# Fitting an antibody to Gar1

The antibody covered a patch of strands and loops on Gar1, an H/ACA RNA-protein complex protein from a Nitrososphaeria archaeon. This surface mixed aromatic and aliphatic side chains with charged and polar ones. All structures and binding outcomes here were predicted from a modeled interface, not measured.

Target sequence: MGAEHAGEILKREELEPLGELFRLLPRTGVLRGNKMPELGEEVYTKDGRSIGYVSDVFGPINGFYIVVRLTSELQELERGSILYRKAGRGQPDPRTPA

Starting antibody Fv: VH: EVQLVESGGGLVQPGRSLTLSCGASGFTFSSDYMHWVRQAPGKGLEWVSGIDQDGSNTGYADSVKGRFIISRDNAKNSLYLHMRSLTAEDTALYYCAKLYAYSLEKPVDTDYWGQGTLVTVSS VL: QSVLTQPPSVSAAPGQKVAISCSGSTSNIGAMLVSWYQQFPGTAPKLLLYDDDKRASGIPDRFSGSKSGTSATLGITGLQTGDEAVYFCSTIDMRLRARLFGGGTKLTVL

Predicted complex (target, then binder):
């Protein structure tokens, strides 16, 4: 790359944890988390930089396993890192009440 | 003291239906994923079904898909397994379980299992 | 029959050690985290290890876990007659989108 990517950078208060990265593949990360995300939802690093989007989710088994398509060449991702979503994402559970 | 108590097992003819219940106490039931795991006599463990905290999402093993329905009632701290079109291959001890699940916010807990309820499908 | 393959039985003398293998594939052990369970006759299974190598609460450190490639191993040292039980591996399969259990390994302490 000839230049660093310039993208939206969220502030810390705009982030909430999505899951722990436990598997890192070429262009793909797999997270484990406790809440169902939306497909296509943007995923951020701790410093607020967009790293990709939710491409698949499966569960419930022992939580949700969240597949992230990595769209950035950010190179500092490691297993054990927490990845984030926008804070205050509404309606994480839109199911009909009784 | 965590307790999971299964009930509703028994002897049933092939093709019939049966509903299993599990009463939970000693933990915040509505905060946990719940599972049914079965074990045929003298055999290994088979995961049957799982359900998330509010019942919005469910999963099933291929062997029971389309025949079994998992549900929960968080107000009653109860888990259910509605079994239809039973065959002899469904004969097993059925466990209600809270299996280990990763938590971003809470200390790792352990598993809790009930004692099981026996379902026998026989002519 | 079981997608996760374990030897049907292993045995060793008190005080010795054993290793119980669990063989899977790239879509399960190779991709996901492994748990191990202990089951005594007539009782429910009990979680021993989770996340490949972490011990559940109250499990002594003579129980250990490791993983290499598509295989996982439960190690037990200082065998006691009270360790005689069936041991199951368990993991998630990404392709099947399901929890799997191995066929179980009966440990005899002689």

Numbering runs sequentially along each chain.

## 1. Light-chain Met94→Leu

Met94, in CDR-L3, rested against target Phe58. Leucine was expected to reduce affinity. It still touched Phe58, but its branched side chain may have fitted the ring less well than flexible methionine.

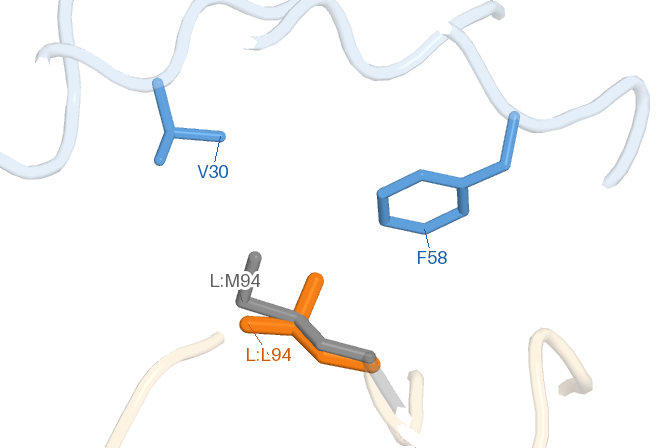
Light-chain Met94→Leu near target Val30 and Phe58, with the old side chain gray, the new one orange and target residues blue. The close-ups each come from a single predicted structure, whose polar contacts are dashed; the text goes by what most predictions agree on, which may be fewer bonds.

## 2. Light-chain Ala31→Ile and Arg97→Ser

Ala31, in CDR-L1, touched target Arg23. Arg97, in CDR-L3, formed a salt bridge with target Asp56, hydrogen-bonded to the Val57 backbone and lay against Phe58. Together, the mutations left predicted affinity about unchanged and were not kept.

The antibody shifted: Ile31 met target Val30 and Val67, while Ser97 hydrogen-bonded to the backbone of target Gly59. New contacts may have offset those lost.

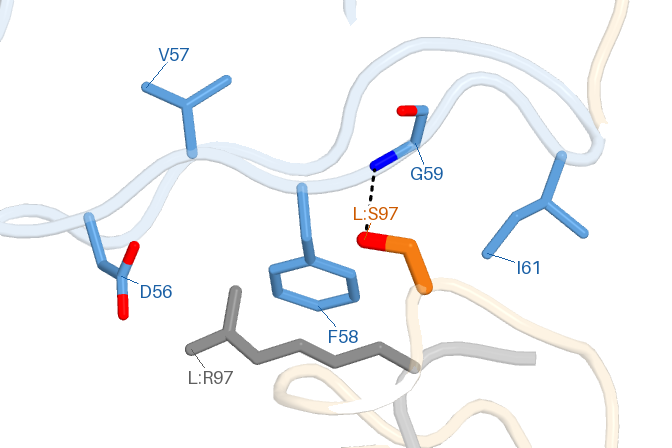
Light-chain Arg97→Ser near target Asp56, Val57, Phe58 and Gly59.

## 3. Heavy-chain Ser103→Asp and light-chain Ile92→Val

Ser103, in CDR-H3, grazed target Asn34, while Ile92, in CDR-L3, contacted target Ile61 and Tyr65. The predicted effect was positive, and this candidate became the running best.

Asp103 remained marginal, whereas Val92 kept both contacts and added target Phe58. The smaller side chain may have settled better into this hydrophobic cluster, although neither mutation was tested alone.

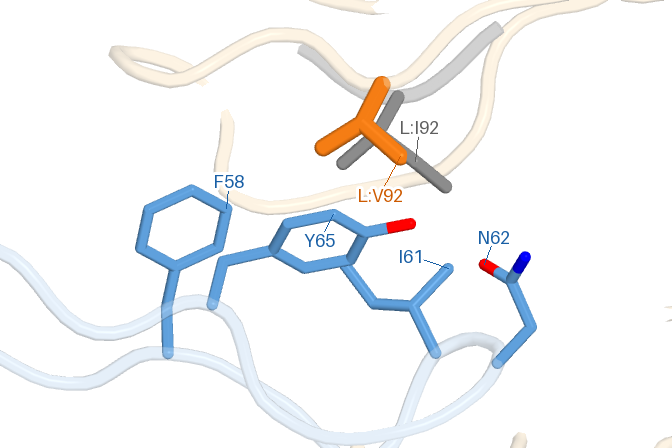
Light-chain Ile92→Val near target Phe58, Ile61 and Tyr65.

## 4. Light-chain Asp93→Thr

Asp93, in CDR-L3, had no consistent contact with Gar1. Threonine was expected to reduce affinity sharply, and the antibody could not be placed reliably. Target contacts did not explain this; perhaps aspartate supported the loop's shape.

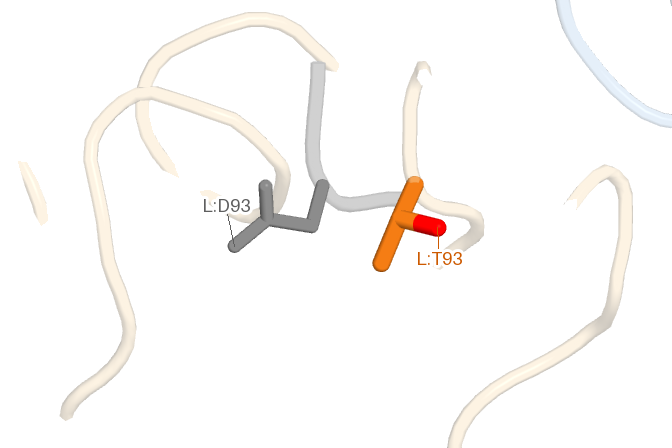
Light-chain Asp93→Thr, with no target residue close enough to draw.

## 5. Heavy-chain Leu99→Lys

Leu99, in CDR-H3, lightly brushed target Ile61 and Asn62. The predicted effect was strongly negative, with no dependable binding orientation. Lysine may have brought a charge into a sheltered space suited to a nonpolar residue.

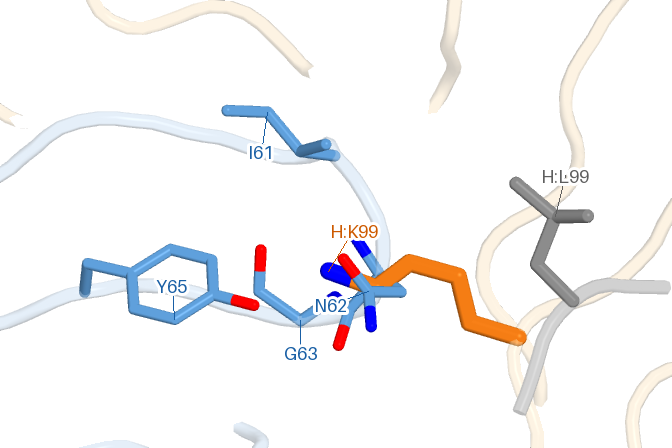
Heavy-chain Leu99→Lys, overlaid on the earlier design's pose, near target Ile61 and Asn62.

## 6. Light-chain Arg97→Tyr

Arg97 still engaged target Asp56, Val57 and Phe58. With tyrosine, affinity was expected to fall steeply, and the arrangement of the complex became uncertain. Lost charge alone seemed an incomplete explanation, since serine had been tolerated in the second candidate's pair. The rigid ring may also have been hard to accommodate.

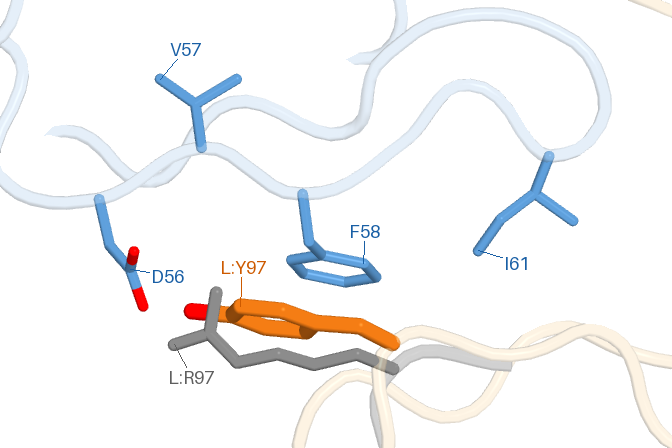
Light-chain Arg97→Tyr, overlaid on the earlier design's pose, near target Asp56, Val57 and Phe58.

## 7. Heavy-chain Gly59→Arg

This CDR-H2 glycine only just reached target Gly59 and Pro60. Arginine had a large negative predicted effect.

It pressed against target Ile61, and nearby contacts rearranged: heavy-chain His35 lost its packing with Ile61, and heavy-chain Asp52 left target Phe64. Despite gains elsewhere, the added bulk probably disturbed the seating of this target loop.

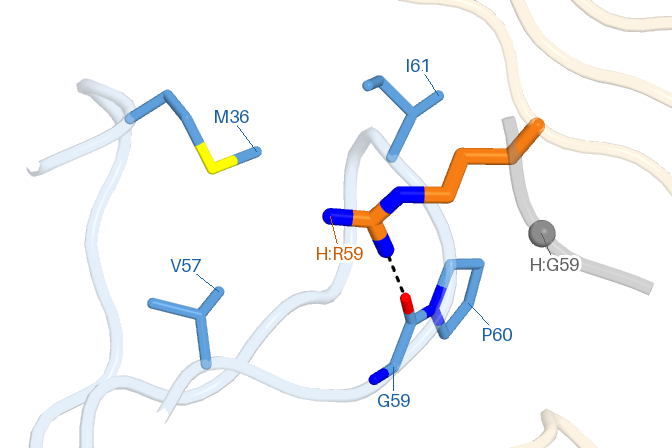
Heavy-chain Gly59→Arg near target Gly59, Pro60 and Ile61.

## 8. Heavy-chain Tyr100→Leu

Tyr100, in CDR-H3, hydrogen-bonded to target Arg32 and, through its backbone, to target Asn62. The predicted effect was roughly neutral, so tyrosine stayed.

Leucine retained only the backbone bond, and heavy-chain Tyr102 lost its bond to target Asn34. The lost bonds apparently contributed little.

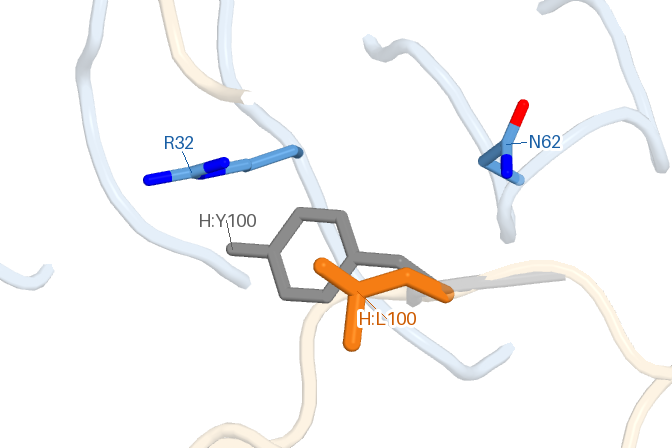
Heavy-chain Tyr100→Leu near target Arg32 and Asn62.

## 9. Heavy-chain Tyr33→Phe

Tyr33, in CDR-H1, lay against target Pro60, Gly63 and Phe64 and hydrogen-bonded to the backbone of target Asn34. Removing its hydroxyl was expected to enhance affinity, and the mutation joined the running best.

Phe33 preserved the ring contacts and now packed against Asn34, while heavy-chain Leu104 lost touch with target Gly19. The hydroxyl's bond may not have repaid the cost of shedding water.

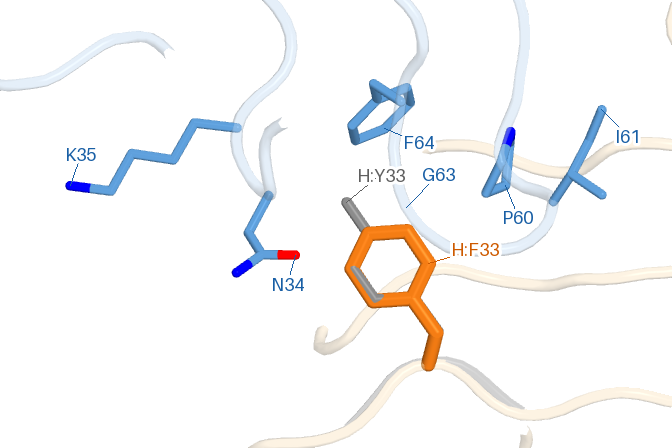
Heavy-chain Tyr33→Phe near target Asn34, Pro60, Gly63 and Phe64.

## 10. Heavy-chain Gly59→Tyr

In the running best, this glycine skimmed target Pro60. The predicted effect of tyrosine was negative.

The ring contacted target Gly59, Pro60 and Ile61, but heavy-chain Ala101 lost target Asn62. As with arginine, filling this space seemed to unsettle the neighboring fit.

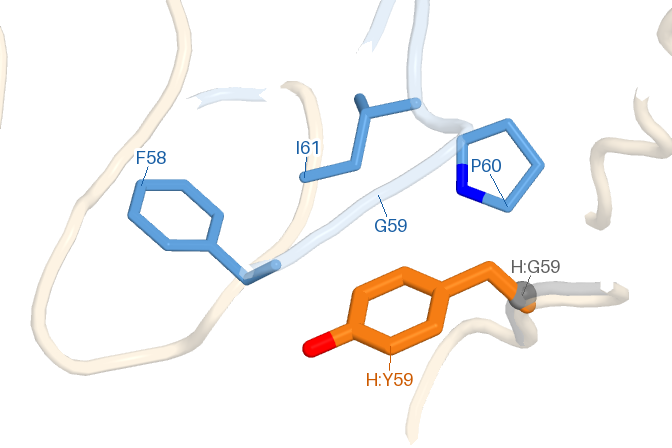
Heavy-chain Gly59→Tyr near target Gly59, Pro60 and Ile61.

## 11. Light-chain Gly30→Glu

Gly30, in CDR-L1, hydrogen-bonded through its backbone to target Arg23. Glutamate was expected to make little difference and was not adopted. The backbone bond persisted, and no salt bridge appeared despite the neighboring opposite charges.

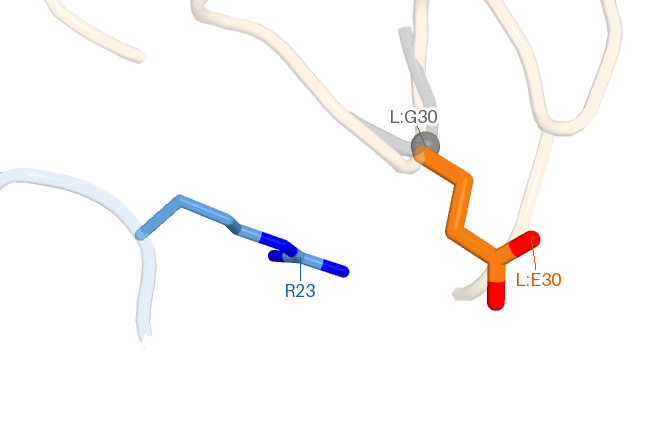
Light-chain Gly30→Glu near target Arg23.

## 12. Heavy-chain Asp103→Tyr

Asp103 made only glancing contact with target Asn34. Predicted affinity held about level with tyrosine, so aspartate remained. The ring leaned on Asn34, but covering a polar residue at the fringe probably offered little reward.

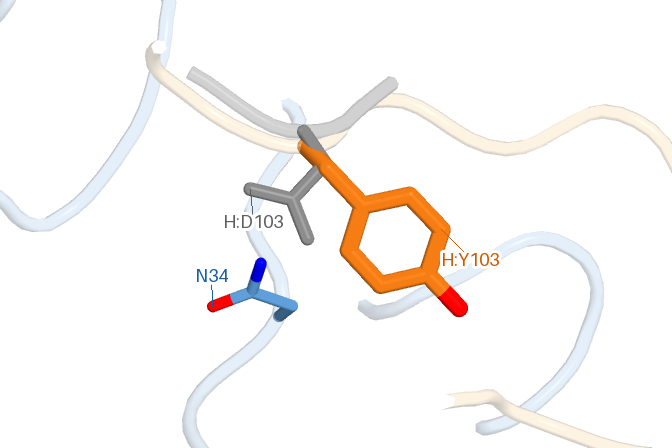
Heavy-chain Asp103→Tyr near target Asn34.

## 13. Light-chain Arg99→Met

Arg99, in CDR-L3, hydrogen-bonded to target Asn62. Methionine was expected to enhance affinity, and this candidate became the running best.

Met99 nestled against target Ile61 and Asn62, although heavy-chain His35 lost its bond to the Ile61 backbone. A flexible, uncharged side chain plausibly suited the hydrophobic isoleucine better than a partly buried charge did.

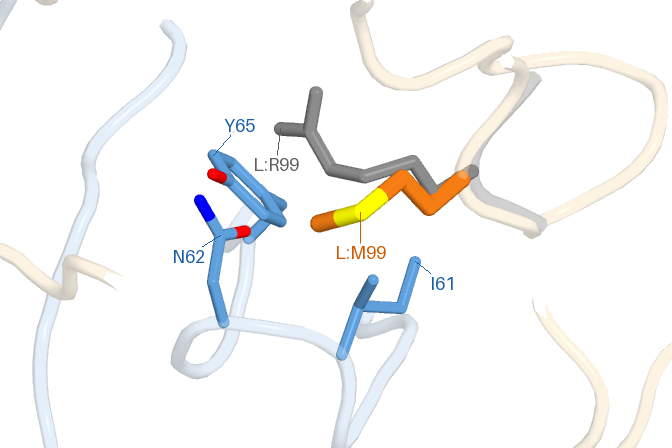
Light-chain Arg99→Met near target Ile61, Asn62 and Tyr65.

## 14. Heavy-chain Ala101→His

Ala101, in CDR-H3, sat against target Asn62. The predicted effect of histidine was essentially neutral, and alanine was retained. The larger residue touched the same partner, suggesting spare room with little to gain from filling it.

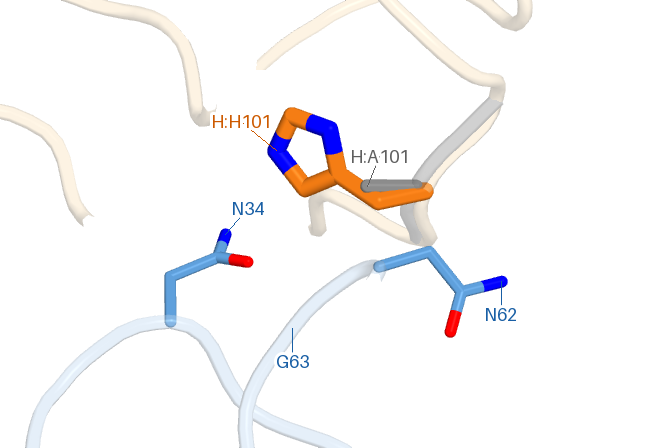
Heavy-chain Ala101→His near target Asn34, Asn62 and Gly63.

## 15. Heavy-chain Phe33→Pro and light-chain Val92→Ile

Phe33 contacted target Asn34, Pro60, Gly63 and Phe64, while Val92 contacted target Phe58, Ile61 and Tyr65. The pair was expected to reduce affinity greatly.

Pro33 kept only Phe64, Ile92 exchanged Ile61 for Pro60, and light-chain Met99 lost target Asn62. Losing the aromatic ring and constraining the backbone could both have hurt, but their cost could not be separated from that of restoring isoleucine.

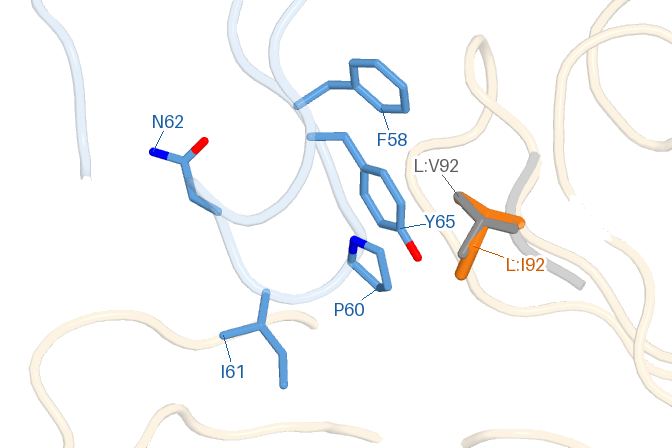
Light-chain Val92→Ile near target Phe58, Pro60, Ile61 and Tyr65.

## 16. Heavy-chain Asn57→Ser

Asn57, in CDR-H2, touched target Met36, Pro60 and Phe64. Serine left expected affinity much the same and was not carried forward. It kept Pro60 and Phe64 but missed Met36, and heavy-chain Asp52 lost Pro60. Those contacts appeared dispensable.

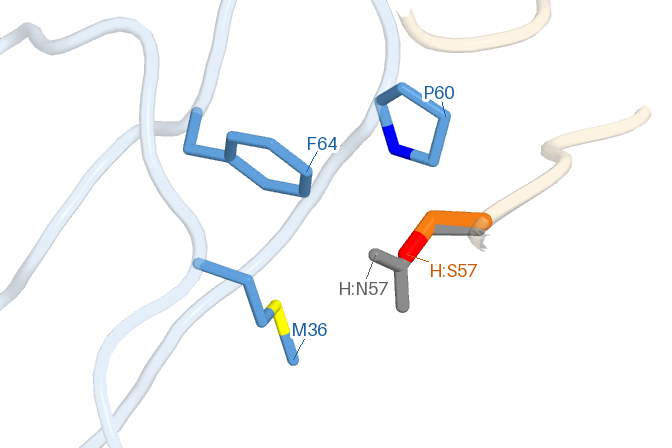
Heavy-chain Asn57→Ser near target Met36, Pro60 and Phe64.

## 17. Heavy-chain Tyr102→His

Tyr102, in CDR-H3, lay across target Glu20 and Arg32, with its backbone hydrogen-bonded to target Asn34. The predicted effect was about neutral, and the running best stood. Histidine lost the bond but kept both packing contacts, so a smaller ring seemed sufficient.

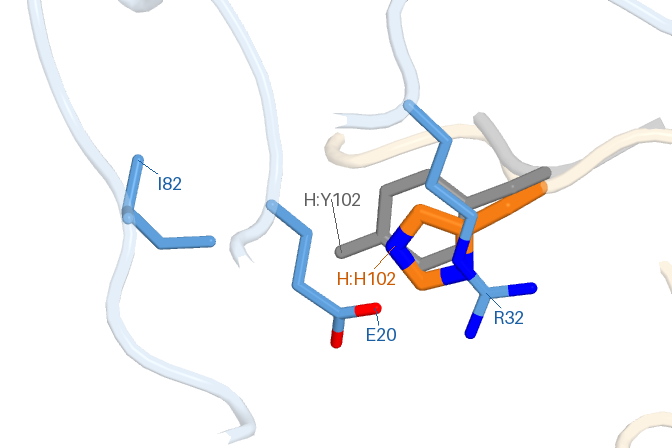
Heavy-chain Tyr102→His near target Glu20, Arg32 and Ile82.

## The resulting design and Gar1's preferences

Candidate 13 was the best overall, with predicted binding far better than the start. It carried heavy-chain Tyr33→Phe and Ser103→Asp, plus light-chain Ile92→Val and Arg99→Met.

Final antibody Fv: VH: EVQLVESGGGLVQPGRSLTLSCGASGFTFSSDFMHWVRQAPGKGLEWVSGIDQDGSNTGYADSVKGRFIISRDNAKNSLYLHMRSLTAEDTALYYCAKLYAYDLEKPVDTDYWGQGTLVTVSS VL: QSVLTQPPSVSAAPGQKVAISCSGSTSNIGAMLVSWYQQFPGTAPKLLLYDDDKRASGIPDRFSGSKSGTSATLGITGLQTGDEAVYFCSTVDMRLRAMLFGGGTKLTVL

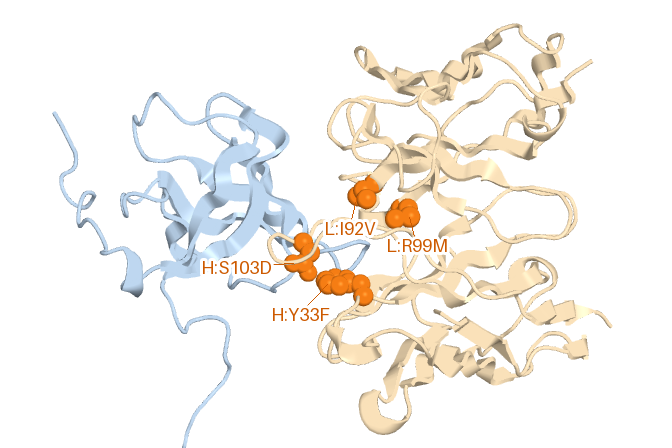
The final complex, with Gar1 pale blue, the antibody pale orange and side chains that differ from the start as orange spheres.

The predictions favored well-fitted nonpolar side chains around the target stretch from Phe58 to Tyr65. Heavy-chain Phe33 and light-chain Met99 were preferred to their hydrogen-bonding predecessors, and light-chain Met94 to leucine. Light-chain Val92 also suited this patch, though its evidence came only from paired mutations.

Around that core, the favored design kept salt bridges from light-chain Arg97 to target Asp56 and from light-chain Asp51, which was never varied, to target Arg32. Heavy-chain positions 57 and 100 to 103 and light-chain position 30 tolerated the single substitutions tried without clear gain.

The predictions argued against bulk at heavy-chain Gly59, lysine at heavy-chain Leu99, tyrosine at light-chain Arg97 and threonine at light-chain Asp93, as well as heavy-chain Pro33 combined with light-chain Ile92. Several of these sensitive positions hardly touched Gar1, so sparse contact did not make a residue safe to change.